# Editing a nanobody against a DUF3870 protein

The target is a DUF3870 domain-containing protein from Bacillales.

Target sequence: MNQEKQNDQVLVAGFAQLPKGTPVFELQKVIGCVLVVDTQTHIIEKATFTFIQAITNEFLATIVEGRSIMDDLEVITKDMEKKLLIPPQKATIQSFVSARNRYLEER

Starting nanobody, numbered sequentially along the chain: QLQLQESGPGLVKPSETLSLTCTVSGGSVSTYGYYWGWIRQPPGKGLEWIGDITQFGVTVYNPSLENRVTISVDTSKNQFSLKLSSVTAADTAVYYCARRPFSNRGYHGADVRGQGTLVTVSS

Folding the sequences together gives this model.
């Protein structure tokens, strides 16, 4: 074994306010997006969101993991728009954008 | 049950392009959470990582090879491929395709690997 991938990951998070007057807002007020990103490749290797229901967070991970936090903003947000048929869709997208902005500023 | 099988010419002339395909069976190359990659072992030497690709086509290459290597994925055929241009005798090796979970850091973290195929570059 001549090469090993270096430990070059960072964790970034972003948040957005949930839409007032929805059931999800009454439960938690904000939604978070938490990403583990390889800083050399910019590939998102792990993603979760702070929804109460695990199925929602797991489904969102399938949209985001394996994509580039640098290059794939439009395709990620378009997939979320198409596949998230839920009232907090826009807040969910904004939480991802917030995490991405943090990554761009802190690296 | 998931299996990987390398295919392609076993003999390549110097200066030409080595081209291999990995066919995925018993599962899907579209499964999220995995790198799909290539490694090689030159005769009498250790394993060398070539590169990885995600199901979305995001690639990472070994810097020593990146000017000559292209990895691609074809989800409709359930395959991914390797092209290595401008080969020399130094590129003679057994080539393996491999699947590696995102959680497994390093190329030795493959959870499925093909049997390997010898490619000889004859000078």
């Amino acid at each position: 074994m001549n090469q090993e991938k270096q430990n070059d990951q960072v964790l970034v998070a972003g948040f957005a306010q949930l839409p007032k007057g929805t059931p999800v807002f009454e439960l938690q007020k904000v939604i978070g997006c938490v990403l583990v990103v390889d800083t050399q490749t910019h590939i998102i290797e792990k993603a979760t969101f702070t929804f109460i229901q695990a199925i929602t967070n797991e489904f969102l991970a399938t949209i985001v993991e394996g994509r580039s936090i640098m290059d794939d903003l439009e395709v990620i947000t378009k997939d979320m728009e198409k596949k998230l048929l839920i009232p907090p869709q826009k807040a969910t997208i904004q939480s991802f954008v917030s995490a991405r902005n943090r990554y761009l500023e802190e690296r | 049950q998931l299996q990987l099988q390398e295919s392609g010419p076993g003999l390549v002339k110097p200066s030409e392009t080595l081209s291999l395909t990995c066919t995925v069976s018993g599962g899907s190359v579209s499964t999220y959470g995995y790198y799909w990659g290539w490694i090689r072992q030159p005769p009498g030497k250790g394993l060398e990582w070539i590169g990885d690709i995600t199901q979305f086509g995001v690639t990472v290459y070994n810097p020593s090879l990146e000017n000559r290597v292209t990895i691609s994925v074809d989800t409709s055929k359930n395959q991914f491929s390797l092209k290595l241009s401008s080969v020399t005798a130094a590129d003679t090796a057994v080539y393996y395709c491999a699947r590696r979970p995102f959680s497994n850091r390093g190329y030795h973290g493959a959870d499925v690997r093909g049997q390997g195929t010898l490619v000889t570059v004859s000078s």

Every structure and binding outcome here is computed rather than measured.

## R105D

What does R105D do in the binder's CDR3?

It is predicted to weaken binding. R105 forms salt bridges with the target's D38 and E45, and the candidate cannot be placed reliably. Aspartate probably repels these acids.

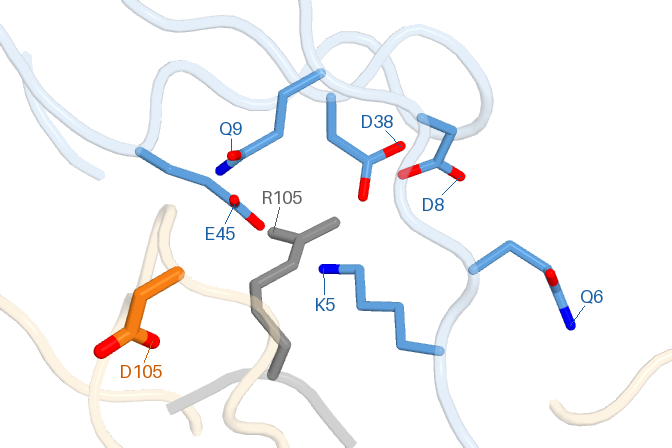
R105D overlaid on the earlier pose, with the old side chain gray, the new one orange and target residues including D38 and E45 blue. Dashes in these pictures mark polar contacts in a single prediction; a bond that most other predictions lack is treated as absent in the text.

## R105N

How does the neutral edit R105N fare?

The calculation disfavors it, and its placement is uncertain. Asparagine adds no negative charge, so losing arginine's charge and reach seems costly in itself.

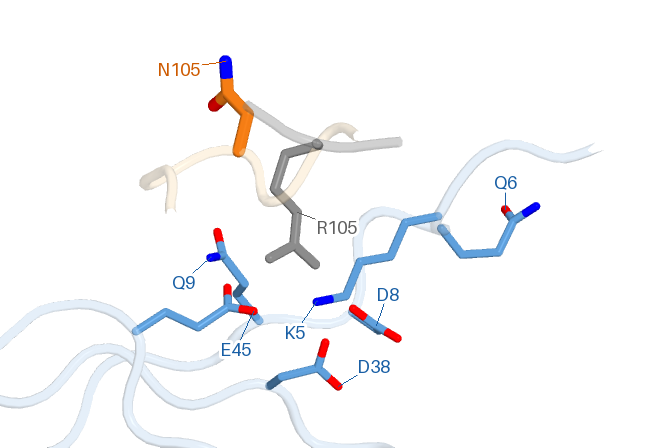
R105N overlaid on the earlier pose, near target Q9, D38 and E45.

## T54N/R100W/Y107H

What happens with T54N/R100W/Y107H?

Predicted binding weakens. In the incumbent, CDR2's T54 hydrogen-bonds to the target's G66 backbone, while CDR3's R100 lies near target K5 and Y107 touches target M1. The candidate has no dependable pose, and no edit can be singled out.

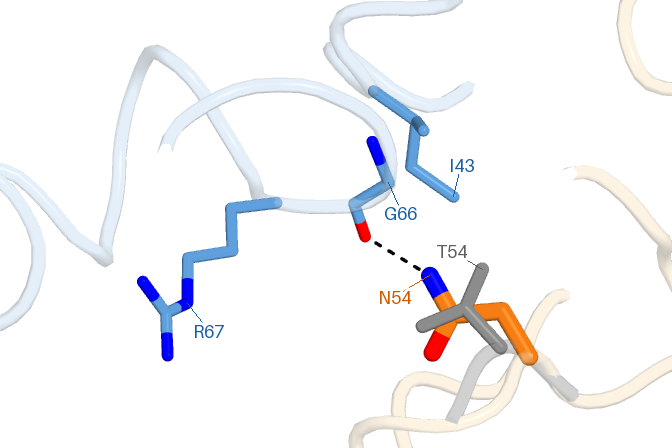
T54N beside target I43, G66 and R67.

## F56D

How does F56D in CDR2 compare?

It is disfavored by the calculation. F56 rests against target G66 and R67. Aspartate could in principle pair with that arginine, but no clear pose emerges, suggesting that the ring's surface matters more.

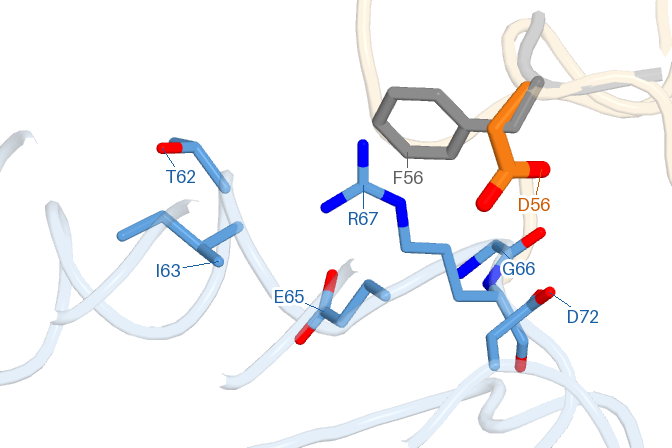
F56D overlaid on the earlier pose, near target G66 and R67.

## V58Y

What about V58Y in the same loop?

This edit is predicted to weaken binding, so the starting design remains the incumbent. V58 sits against target I43, whereas the candidate's position is unresolved. A broad, rigid ring may fit poorly here.

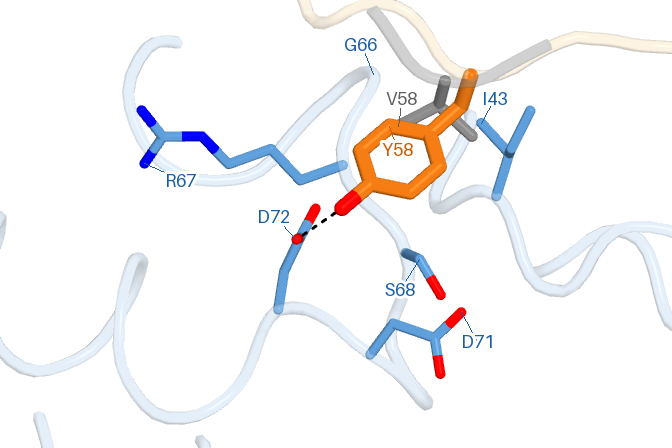
V58Y beside target I43, R67 and D72.

## Y32S

What follows from Y32S in CDR1?

The calculation strongly favors it, and it becomes the incumbent. Y32 lies against target T62 and E65, while serine keeps only the contact with the helical T62. The contacts alone do not explain the gain, though the ring may have crowded this spot.

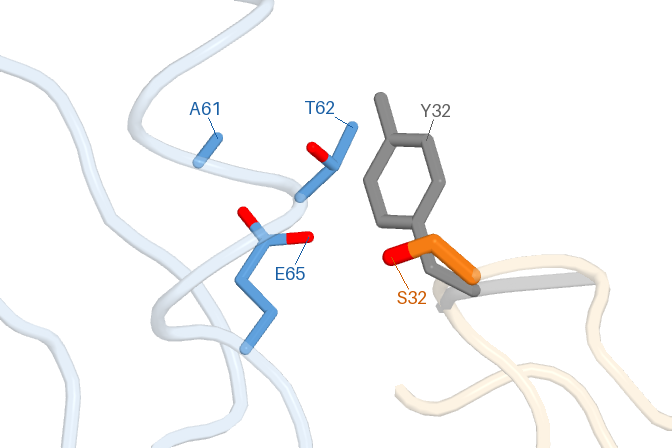
Y32S beside target A61, T62 and E65.

## V58G

How does V58G fare?

It is predicted to weaken binding greatly. The incumbent's V58 meets target I43 and R67, but glycine only grazes I43, and binder Y35 also loses I43. New hydrogen bonds from binder Y35 and R105 to target K5, Q6 and N7 apparently cannot replace that packing.

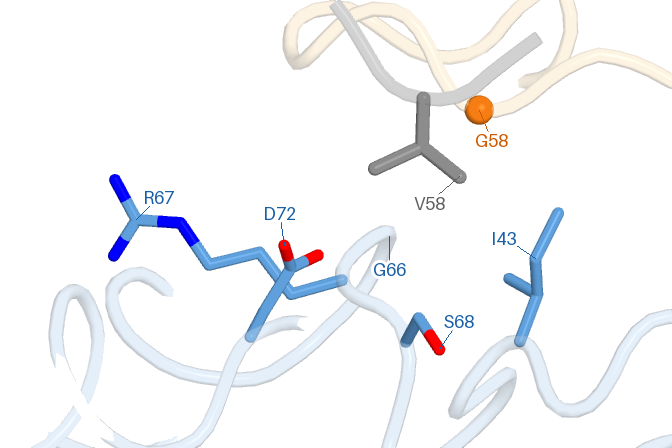
V58G beside target I43 and R67.

## Y35D/T54K/F56L

What does Y35D/T54K/F56L do?

The calculation strongly disfavors it. In the incumbent, Y35 hydrogen-bonds to target E45 and T54 to the G66 backbone, while F56 covers target G66 and R67. The candidate lacks a trustworthy pose. An acid facing E45 may contribute, but the effects cannot be separated.

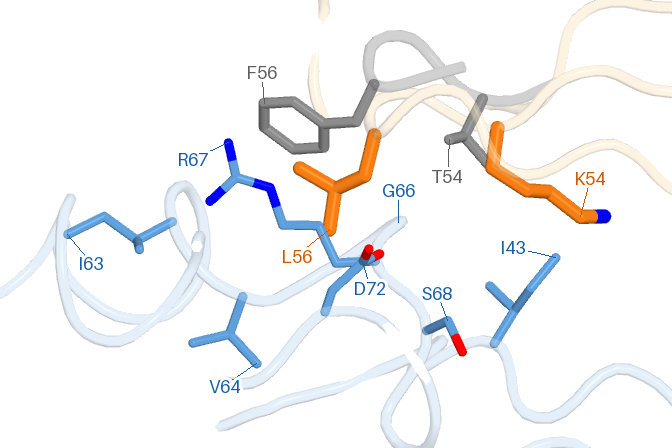
T54K/F56L overlaid on the earlier pose, near target I43, G66 and R67.

## R105N with S32

How does R105N behave now that the binder carries S32?

It is again predicted to weaken binding. Arginine's salt bridges to target D38 and E45 vanish, asparagine holds no consistent contact, and the binder shifts. R105 therefore looks like an anchor.

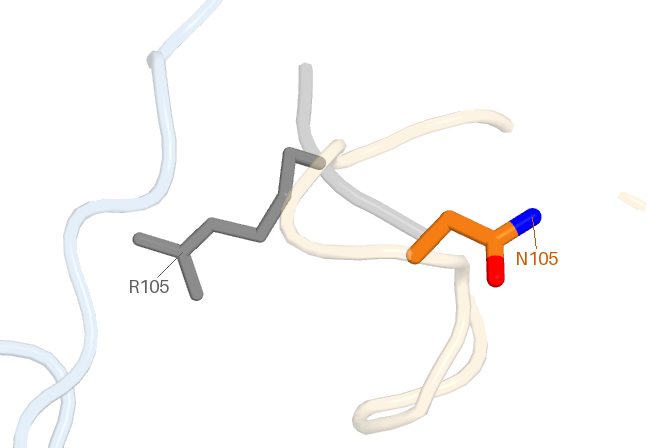
R105N with the old binder overlaid on the new pose and no target residue within drawing range.

## G106N/H108Q

What comes of G106N/H108Q in CDR3?

The pair is favored by the calculation and carried forward. Before and after, binder position 106 only brushes target Q3, and position 108 target N2, so the contacts leave the gain unexplained.

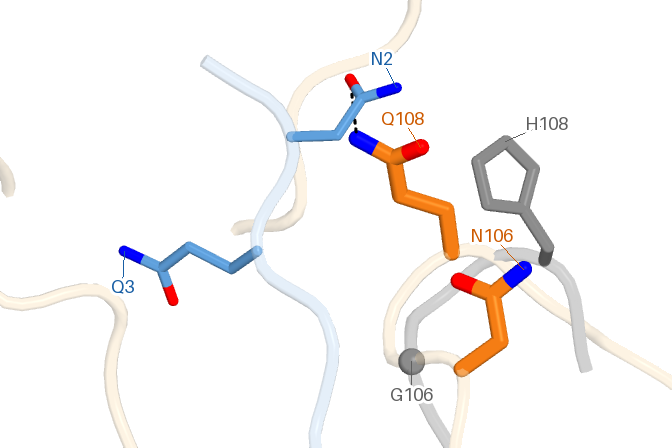
G106N/H108Q beside target N2 and Q3.

## R105Y/Y107H

How does R105Y/Y107H compare?

Predicted binding is much weaker. Y105 hydrogen-bonds to target Q9 but lacks arginine's salt bridges to D38 and E45, and H107 loses tyrosine's contact with target K5. Binder S32 gains a hydrogen bond to target E65. The missing salt bridges are a likely cause, though either edit could contribute.

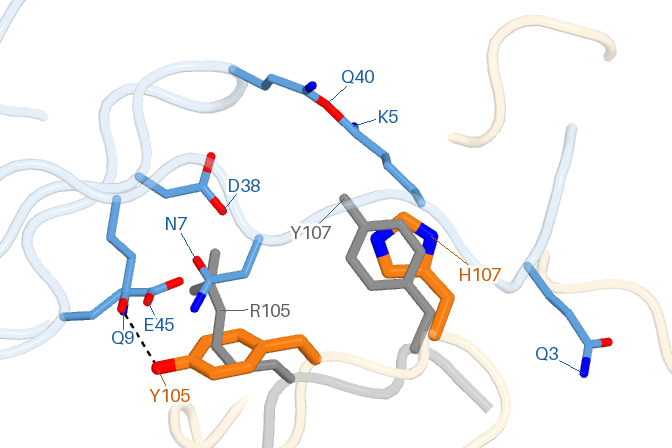
R105Y/Y107H beside target K5, Q9, D38 and E45.

## T54A/Y107S/Q108N

What is the effect of T54A/Y107S/Q108N?

It is heavily disfavored by the calculation, with no reliable placement. Alanine cannot make T54's hydrogen bond to target G66, and serine lacks the ring that Y107 lays against target K5. Q108 only skims target N2. Their separate costs are unknown.

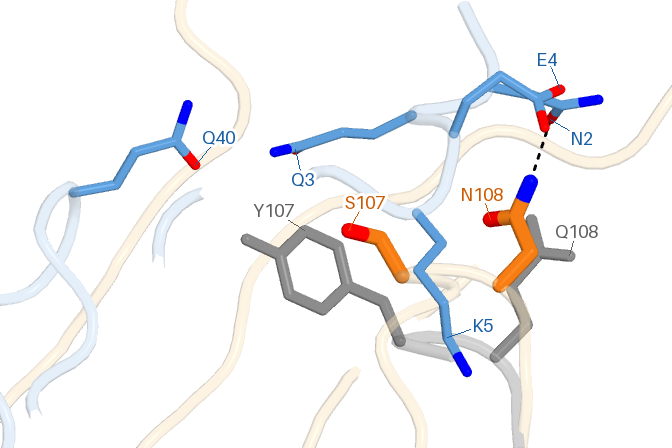
Y107S/Q108N beside target N2, Q3 and K5.

## S32L/F102W/Y107Q

Where does S32L/F102W/Y107Q stand?

It is predicted to weaken binding sharply. CDR3's F102 nestles against target E45, E65 and G66, and S32 lightly touches target T62 and E65. Larger residues might crowd both spots, while Y107Q removes the ring beside target K5. With the pose uncertain, these remain guesses.

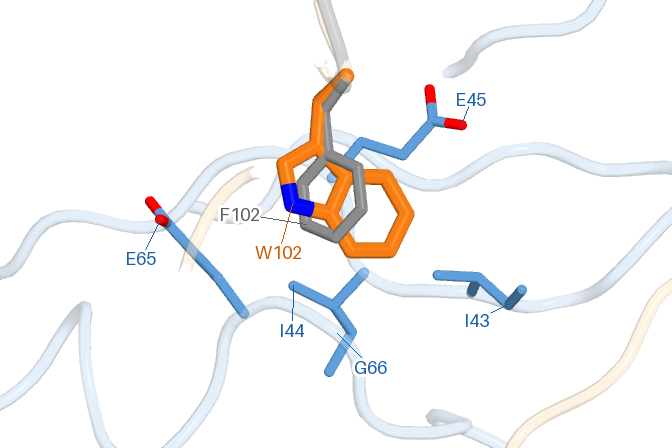
F102W overlaid on the earlier pose, near target E45, E65 and G66.

## S32R/F56D/F102R

What happens when S32R/F56D/F102R introduces charges?

The calculation strongly disfavors the candidate and finds no convincing pose. The charges look complementary, since binder positions 32 and 102 lie near target E65, and position 56 near target R67. Lost aromatic packing may outweigh any attraction, and F56D is also disfavored alone.

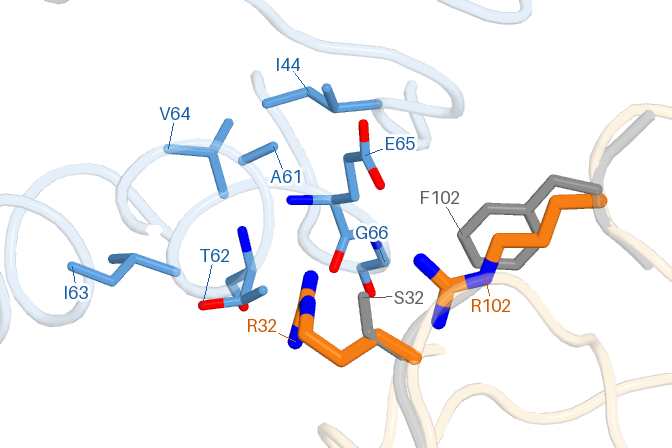
S32R/F102R overlaid on the earlier pose, near target T62, E65 and G66.

## V58S/Q108I

How does V58S/Q108I fare?

It is predicted to weaken binding substantially. Serine keeps valine's contact with target I43 but loses R67, while binder position 108 trades a faint touch on target N2 for one on Q3. As with V58G, a smaller residue at 58 is the likelier cause.

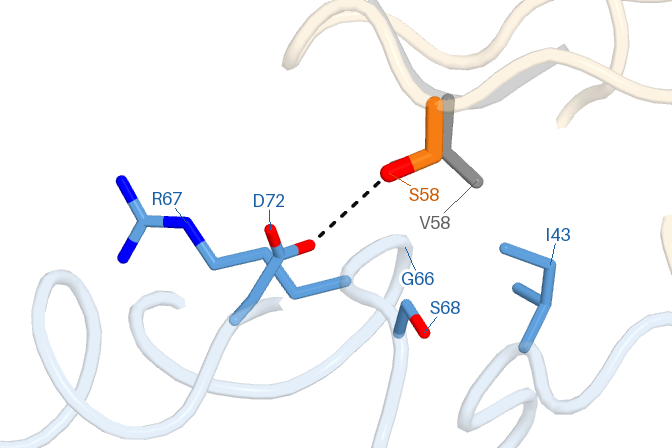
V58S beside target I43 and R67.

## F56Y/V58K/Q108I

What comes of F56Y/V58K/Q108I?

It is predicted to strengthen binding and becomes the incumbent. Y56 keeps the ring against target G66 and R67 and adds a hydrogen bond to the T62 backbone. K58 retains target I43 and R67, reaches S68 and forms a salt bridge with D72. I108 settles against target Q3, whose backbone now hydrogen-bonds to that of binder Y107, although binder Y35 loses target I43.

Lysine's long, flexible chain plausibly supplies packing and charge together, but no edit is tested alone.

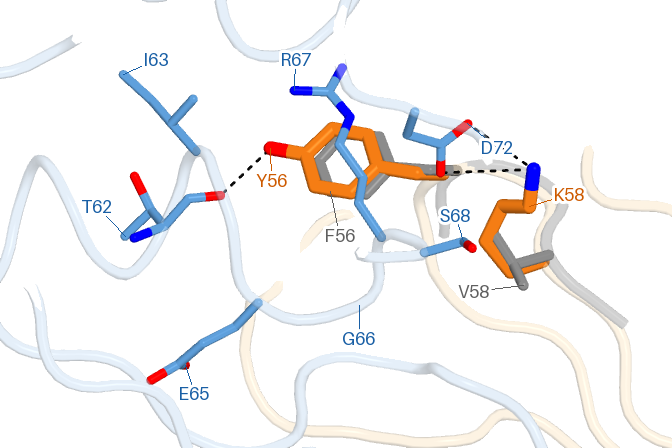
F56Y/V58K beside target T62, G66, R67 and D72.

## Y56R/Y107E/I108V

What does Y56R/Y107E/I108V do?

It is strongly disfavored by the calculation. R56 keeps tyrosine's contacts but brings positive charge close to target R67. E107 still meets target K5 but loses Q3, and V108 touches target N2 instead of Q3. Binder Q55 gains a hydrogen bond to the target's E65 backbone, while binder S32 and F102 lose contact with target T62 and E65, respectively. Repulsion and lost packing may both contribute.

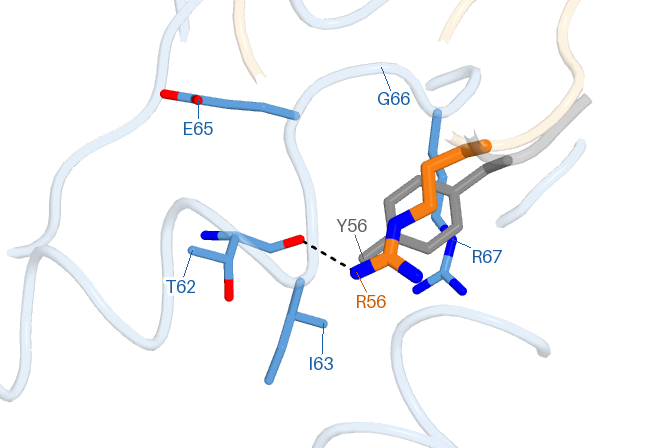
Y56R beside target T62, G66 and R67.

## The resulting design

The best design carries Y32S/F56Y/V58K/G106N/H108I, with position 108 passing through glutamine. The calculation strongly favors it over the start and models its interface with confidence.

Final sequence: QLQLQESGPGLVKPSETLSLTCTVSGGSVSTSGYYWGWIRQPPGKGLEWIGDITQYGKTVYNPSLENRVTISVDTSKNQFSLKLSSVTAADTAVYYCARRPFSNRNYIGADVRGQGTLVTVSS

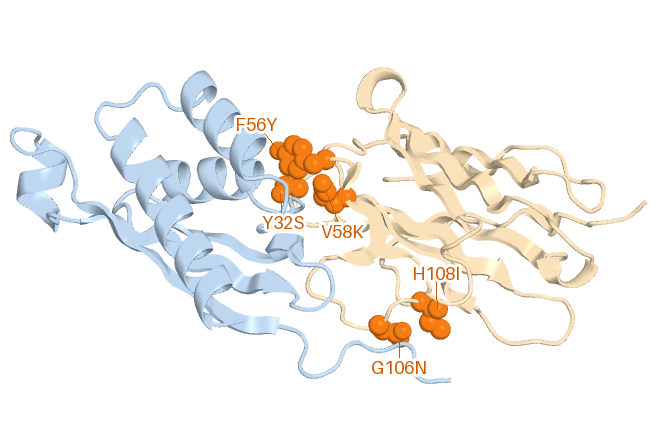
The final complex, with the target pale blue, the binder pale orange and side chains that differ from the start as orange spheres.

## What this target wants from a binder

The predictions favor arginine at binder position 105, bridging the target's strand residues D38 and E45. Binder Y35 also hydrogen-bonds to E45, and F102 covers target E45, E65 and G66.

Along the target's loop around G66, they favor a CDR2 with threonine at 54 for a backbone hydrogen bond, an aromatic ring at 56, and a side chain at 58 that spans target I43 and R67. Lysine there also reaches target D72. Small, polar serine is strongly preferred to tyrosine at binder position 32. Binder Y107 and I108 meet the target near its N-terminus, though the evidence for them, as for positions 35, 54, 102 and 106, comes only from combined edits.

The predictions argue against replacing binder R105, placing a charge at 56, or using glycine, serine or tyrosine at 58. Extra hydrogen bonds do not appear to compensate for lost salt bridges or packing.